The target is a DUF4440 domain-containing protein from an unclassified Novosphingobium: MLALSQAVNAAPPPPGRWAADTDPTARRLIEQERRWATDGCTPSTVVRDFIAPDFVGTSPAGGLYGRAALLQRENGKSRARDCKLLAAKVRFYGPDLAVIYGNESAVVAQPDGTETTHILIWTDTVVRRAGKWQVIAVQDMVAPPGWKPADWHVPE

The starting design is a 75-residue minibinder: EPVTFYLRGGGAYVPDVNDDASVDEQIALVEDLIRRLDNGELKNELFVLMKREVRLWLVQKLKVLKKKQAEEKAQ

Co-folded model of the target and the binder:
């Protein structure tokens, strides 16, 4: 008898668990999200290190984008300063899957020299493969007008 | 109207318009960039994804540069 027929009925997947603030894996993941949120102000290796080669994200512009778009330095120049991770929380679904909810801001210079603040609110899917955590998908959202960090909280 | 680039990583990346060049040189570059963007000749995945926003930024930059050019000619 083949063991595969019995393995199909294995235990259900573990439920999602919010990481404690002190969880060392969650802290490392949040640090990678911080490196990403600040990459446009302080360039780093984070896109190469943290973003999976098979990554696909949904932009607020309504398109899908891959890691090549995130490498964005080809013939480009950043107009941002004061880039920040505003907040992030990690939810684990077993040892190899996490969903990270967060938000980030930057101050952007306009062609006439005036500045605007933009805020993104996002959901990231992160997987551990061969001992390495990498982002495989995101959904990015422009913060609605009047949004404040206090409007963003973990549901009870 | 402000032009905002909404892509992850805190960046607001635009084509390099050579900020140290003369006003006349910058105008020529920005006009060429708009033409190349409109004709599908500007190959950059970020700029293609954000084509509307990049174009608006370039048009606004061109307006600023042309105003500055007129002021320099009036001196």
């Amino acid at each position: 008898m083949l063991a595969l027929s019995q393995a199909v009925n294995a235990a259900p997947p573990p439920p999602g668990r919010w990481a404690a603030d002190t969880d060392p894996t969650a802290r490392r993941l949040i640090e990678q999200e911080r490196r990403w949120a600040t990459d446009g102000c302080t360039p780093s290796t984070v896109v190469r290190d943290f973003i999976a080669p098979d990554f696909v994200g949904t932009s607020p512009a309504g398109g899908l984008y891959g890691r090549a778009a995130l490498l964005q330095r080809e013939n480009g120049k950043s107009r941002a300063r004061d880039c920040k991770l505003l907040a992030a929380k990690v939810r684990f679904y077993g040892p190899d899957l996490a969903v990270i909810y967060g938000n980030e801001s930057a101050v952007v210079a306009q062609p006439d020299g005036t500045e605007t603040t933009h805020i993104l609110i996002w959901t990231d899917t992160v997987v551990r493969r061969a001992g390495k955590w990498q982002v495989i998908a995101v959904q990015d959202m422009v913060a609605p007008p009047g949004w404040k960090p206090a409007d963003w909280h973990v549901p009870e | 109207e402000p032009v905002t680039f909404y892509l992850r990583g805190g960046g607001a990346y635009v084509p390099d318009v050579n900020d140290d060049a003369s006003v006349d040189e910058q105008i020529a570059l920005v006009e060429d960039l708009i033409r190349r963007l409109d004709n599908g000749e500007l190959k950059n995945e970020l700029f293609v994804l954000m084509k509307r926003e990049v174009r608006l930024w370039l048009v606004q930059k061109l307006k600023v540069l042309k105003k500055k050019q007129a002021e320099e000619k009036a001196q």

The site combines an acidic pocket (target E33, E104, D124 and D140, with W36 and W122), a nonpolar patch around target Y65 and L70, and loops bearing target K77, R79 and P111. The binder lays its long N-terminal loop across the site, with R8 in the pocket, while its second helix touches target A69, Y65 and P111. All structures and binding outcomes here come from computation, and none from experiment. Each mutant is compared with the baseline, the best design so far.

Y6P, in the binder's loop, is predicted to improve binding and becomes the baseline. Tyrosine touches target P60, L120 and V142, whereas proline rests against P60 and A61. Proline restricts the backbone, which may help hold the loop in shape.

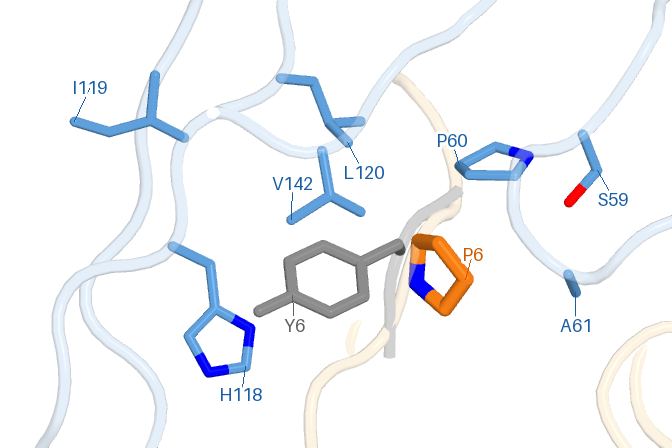
Y6P, with the old side chain in gray, the new in orange, and target residues including P60, A61, L120 and V142 in blue. Throughout, dashed lines are the polar contacts of just the one model drawn; only those that persist from model to model count as bonds in the text.

F5S is predicted to impair binding. Phenylalanine lies against target V108, and its backbone hydrogen-bonds to target H118. Serine only grazes H118 and V142, so the loop probably loses useful nonpolar contact.

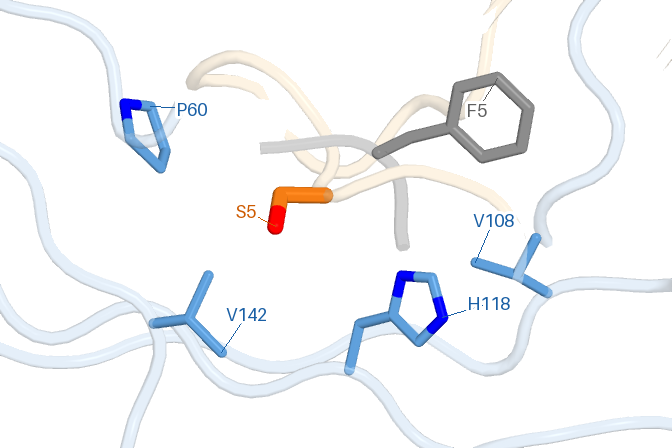
F5S beside target V108, H118 and V142.

With L7I, predicted binding improves, and the mutation is kept. Both side chains meet target Y65 and L70, but binder P6 and G10 gain backbone hydrogen bonds to target S59 and S78, respectively. Isoleucine branches close to the backbone and may thereby steer its loop neighbors.

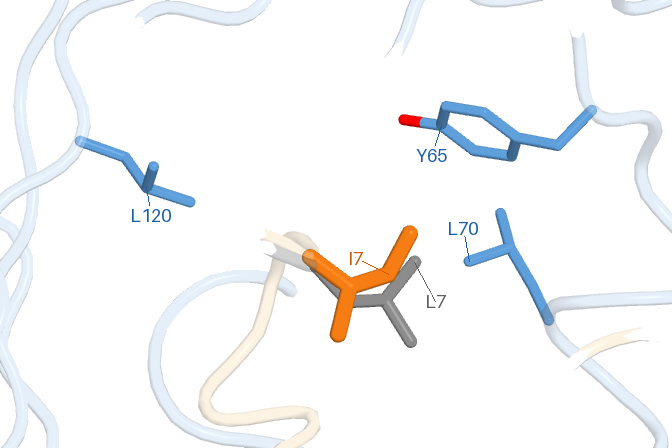
L7I beside target Y65, L70 and L120.

F47L, in the second helix, is predicted to impair binding sharply. Phenylalanine only brushes target N75 and G76, and leucine has no lasting contact. The bond from binder G10 to target S78 also goes, but the contacts do not explain so large an effect.

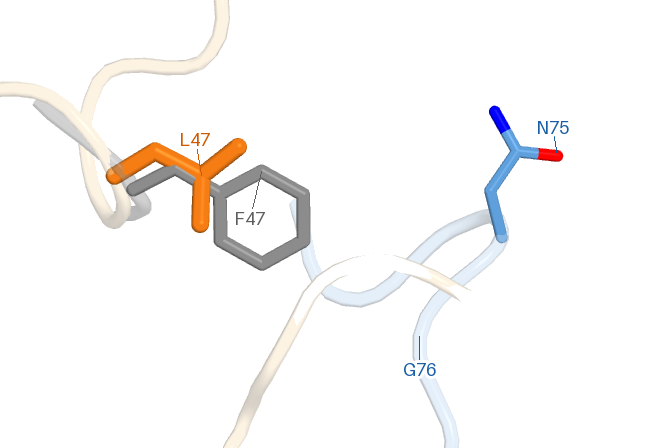
F47L near target N75 and G76.

N44K, just before that helix, is expected to impair binding. Asparagine sits against target Q72 and hydrogen-bonds to its backbone, while lysine lies against target N75 instead. The short amide seems better placed to make that bond.

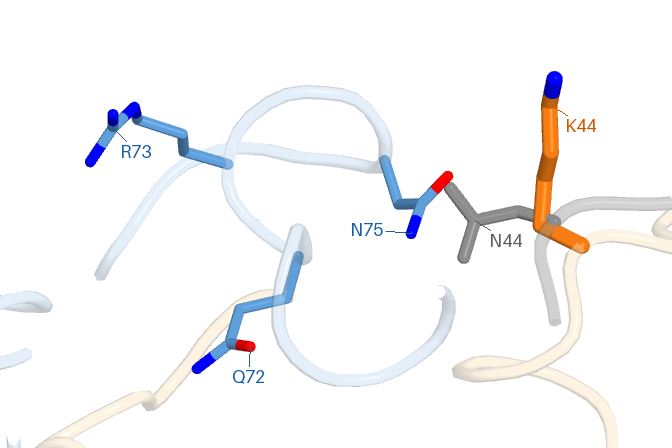
N44K with target Q72, R73 and N75.

Together, the loop mutations F5Q and V14I are predicted to impair binding greatly. Glutamine gives up target V108 and the backbone bond to H118. Isoleucine keeps valine's contact with target R79 and adds a backbone bond with K77. The resemblance to F5S suggests a cost at position 5, though the pair does not separate the effects.

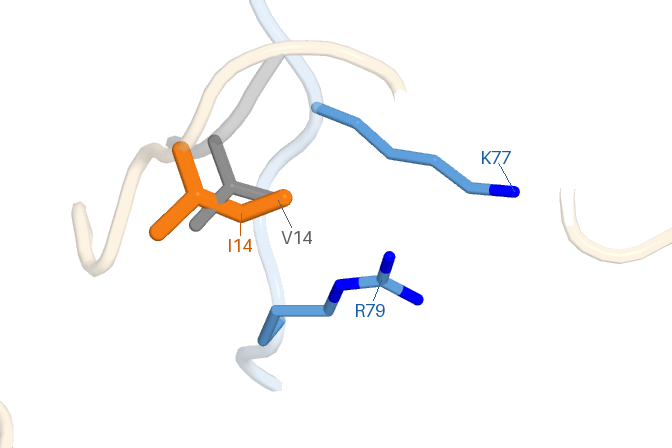
V14I beside target K77 and R79.

G9A impairs binding in the prediction. At the pocket's edge, glycine makes backbone hydrogen bonds with target G40 and E104. Alanine keeps the G40 bond and touches target W36, but loses E104. Even a methyl group may be enough to displace the loop here.

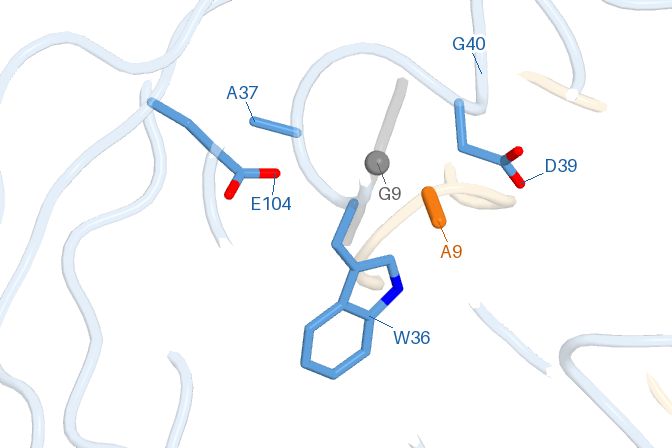
G9A among target W36, G40 and E104.

The V14Q mutant is predicted to bind less well. Glutamine retains valine's contact with target R79 and adds hydrogen bonds to K77, R79 and A109. Meanwhile binder P2, F5 and P6 lose interactions with target Q110, V108 and S59, respectively. Local gains can apparently be outweighed by losses elsewhere along a loop.

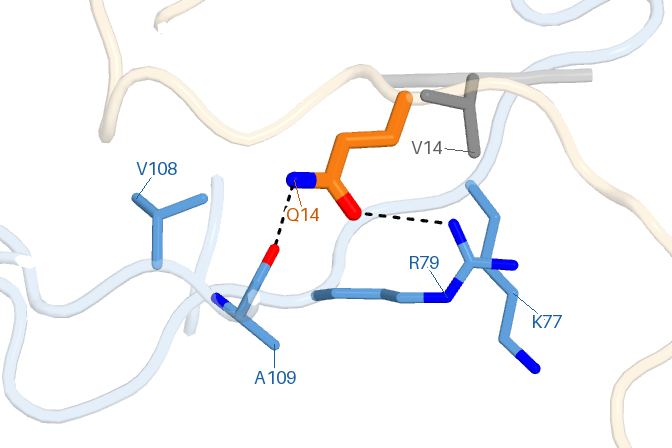
V14Q with target K77, R79 and A109.

R8W is predicted to impair binding severely. Arginine forms salt bridges with target E33, E104, D124 and D140 and lies against W36 and W122. Tryptophan settles instead by target S59, P60 and Y65. The likely cost is an acidic pocket left without a positive partner.

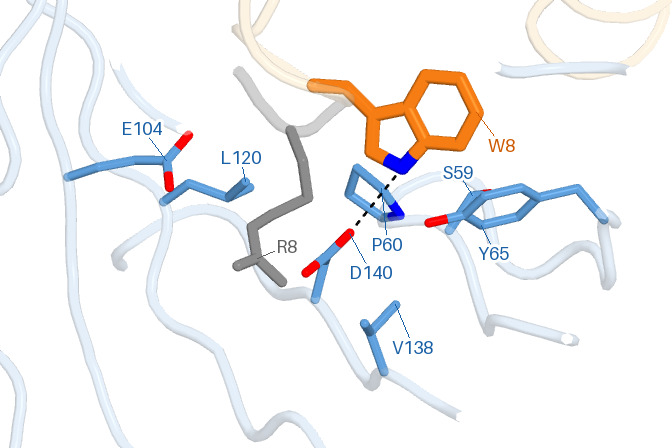
R8W with target S59, P60, Y65, E104 and D140.

For P15N, the prediction is much weaker binding. Proline has no stable target contact, and asparagine merely skims target K77. Elsewhere the loop rearranges, with binder F5 leaving target V108 and binder P6 losing its bond to target S59. The proline may matter through loop shape.

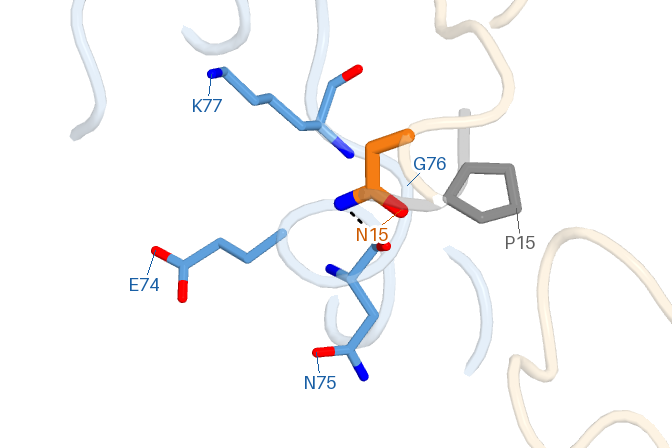
P15N near target E74, N75, G76 and K77.

Combining A12E in the loop with Q60G in the second helix is predicted to impair binding markedly. Glutamate keeps alanine's contacts with target R79 and V108, adds a salt bridge to R79 and reaches H118, which binder T4 releases. Glycine loses most of glutamine's contact with target P111. Either loop crowding or a less stable helix could be responsible.

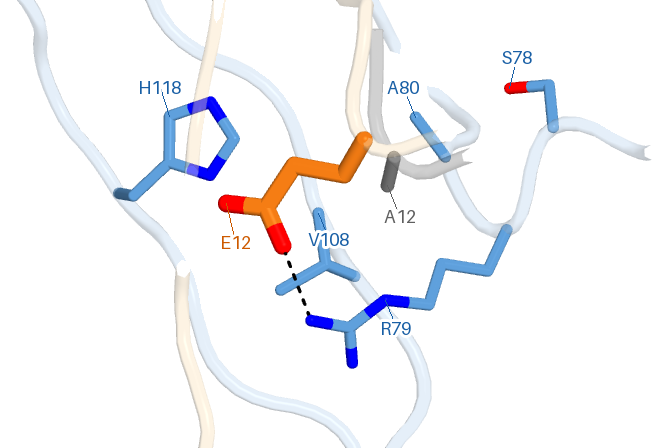
A12E beside target R79, V108 and H118.

E45A with M50L, both in the second helix, is predicted to improve binding, and both join the baseline. Like glutamate, alanine touches target A69 and makes a backbone bond to Q72, and it also meets A68. Leucine lightly brushes target S59 and A61, where methionine has no regular contact. Binder L46 gains target A69, so the helix may seat more snugly, but neither mutation can be credited alone.

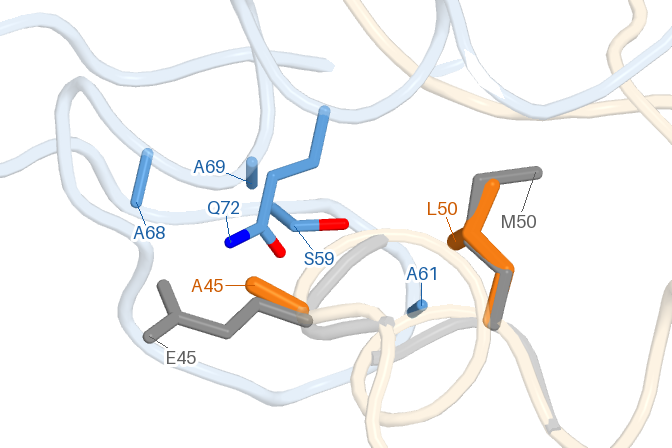
E45A and M50L with target S59, A61, A68, A69 and Q72.

L46W is expected to impair binding. Leucine contacts target A69 and R73, and tryptophan keeps only R73. Binder A45 also loses target A68, and binder I7 loses target L70, suggesting that the bulky ring disturbs the fit along this target helix.

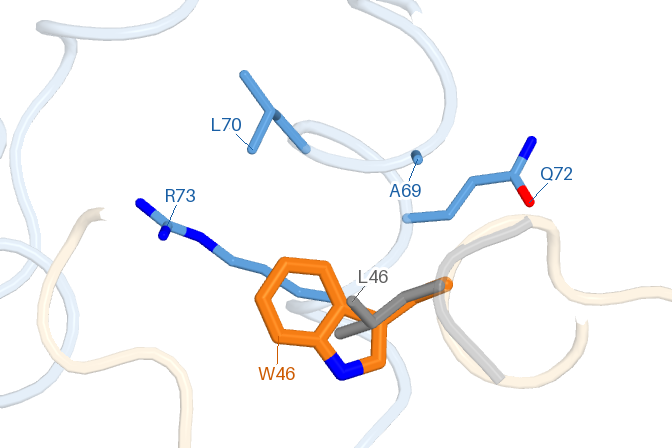
L46W beside target A69, L70 and R73.

A large loss of binding is predicted for W57M. Tryptophan reaches from the second helix to target R79 and P111. With methionine, the binder takes a different pose, and the residue only grazes target E74. The broad ring may help fix the binder's orientation.

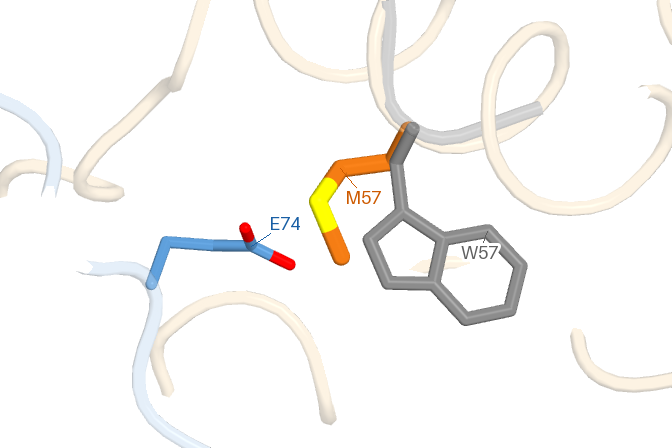
W57M near target E74, with the old binder laid onto the new pose.

The double mutant Y13M and L46V is predicted to bind far less well. In the loop, tyrosine touches target G40, R73 and S78, while methionine finds no steady partner. Valine keeps target A69 but loses R73. Both mutations remove contact, so either or both could contribute.

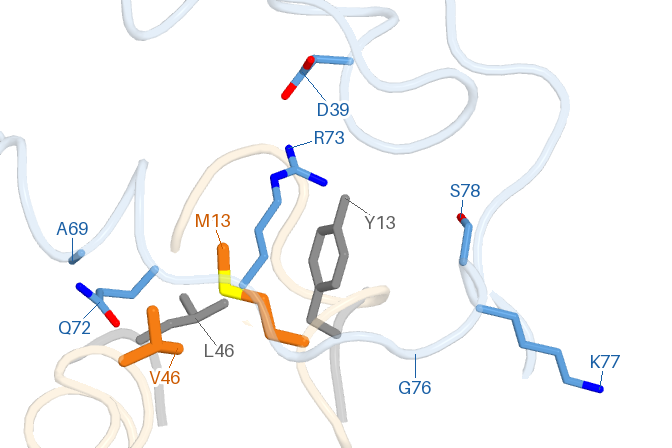
Y13M and L46V with target A69, R73 and S78.

R8L is predicted to impair binding heavily. All of arginine's salt bridges vanish, and leucine lies by target S59, Y65, A69 and L70. As with tryptophan, nonpolar contact outside the pocket appears to be a poor substitute for charge pairing inside it.

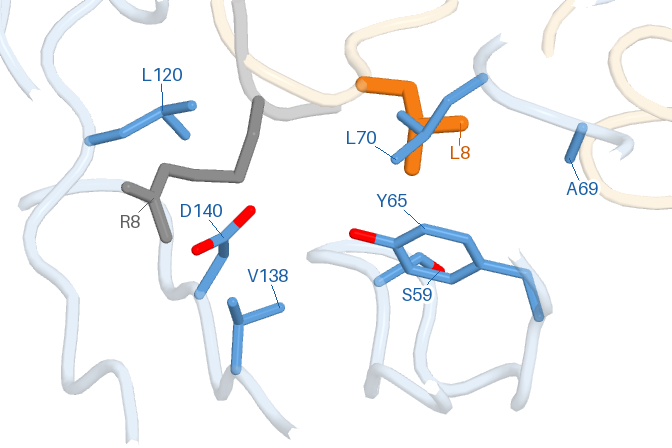
R8L with target S59, Y65, A69, L70 and D140.

Pairing D19L with E53Y greatly impairs predicted binding. In the baseline, the loop's D19 forms salt bridges with target K77 and R79, while the helix's E53 hardly reaches target A61. The mutant cannot be placed reliably, so its contacts are unknown. Loss of the salt bridges is a plausible cause, but it is not isolated.

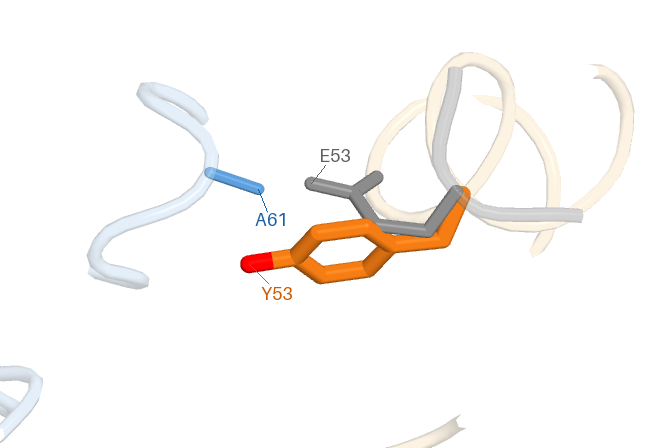
E53Y near target A61, with the mutant laid onto the earlier design's pose.

N44G is predicted to impair binding substantially. Glycine loses asparagine's hydrogen bond to the backbone of target Q72 and makes only glancing contact with N75. Lysine loses the same bond, and glycine's flexibility may add to the penalty.

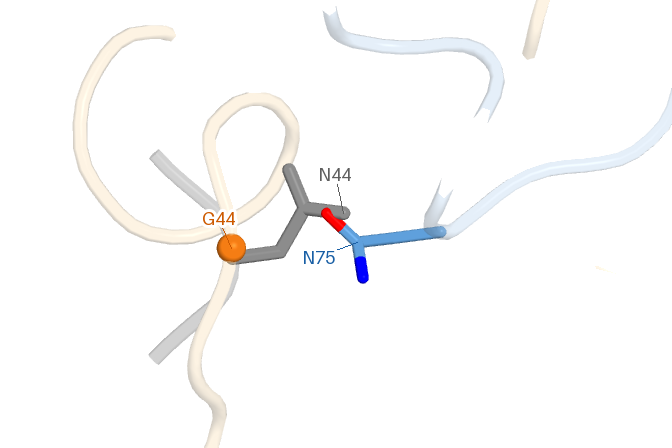
N44G near target N75, with the old binder laid onto the new pose.

The best design carries Y6P, L7I, E45A and M50L, has a confidently modelled interface, and is predicted to bind far better than the start: EPVTFPIRGGGAYVPDVNDDASVDEQIALVEDLIRRLDNGELKNALFVLLKREVRLWLVQKLKVLKKKQAEEKAQ

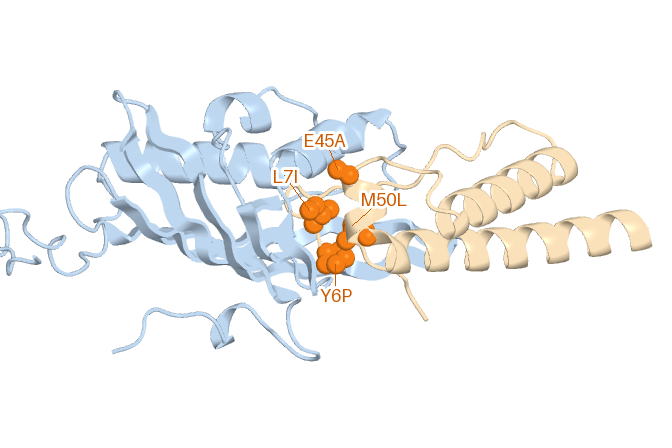
The final complex, with the target in pale blue, the binder in pale orange and the mutated side chains as orange spheres.

The predictions favor a binder whose loop places arginine at position 8 in the target's acidic pocket, followed by glycine at 9. Before it, they favor phenylalanine at 5 against target V108, proline at 6 against target P60 and A61, and isoleucine at 7 against target Y65 and L70. Binder V14 and P15 are worth keeping. So are the small A12, the aromatic Y13 and the acidic D19, though their evidence comes only from double mutants.

In and beside the binder's second helix, the predictions favor asparagine at 44 for the backbone of target Q72, alanine at 45 together with leucine at 50, a medium-sized leucine at 46, and aromatic rings at 47 and 57. They disfavor hydrophobic replacements for binder R8, polar residues at 5, and extra bulk at 9 or 46. They also caution against treating residues with little contact, such as binder P15 and F47, as free to change, or assuming that added hydrogen bonds will help when the rest of the loop shifts.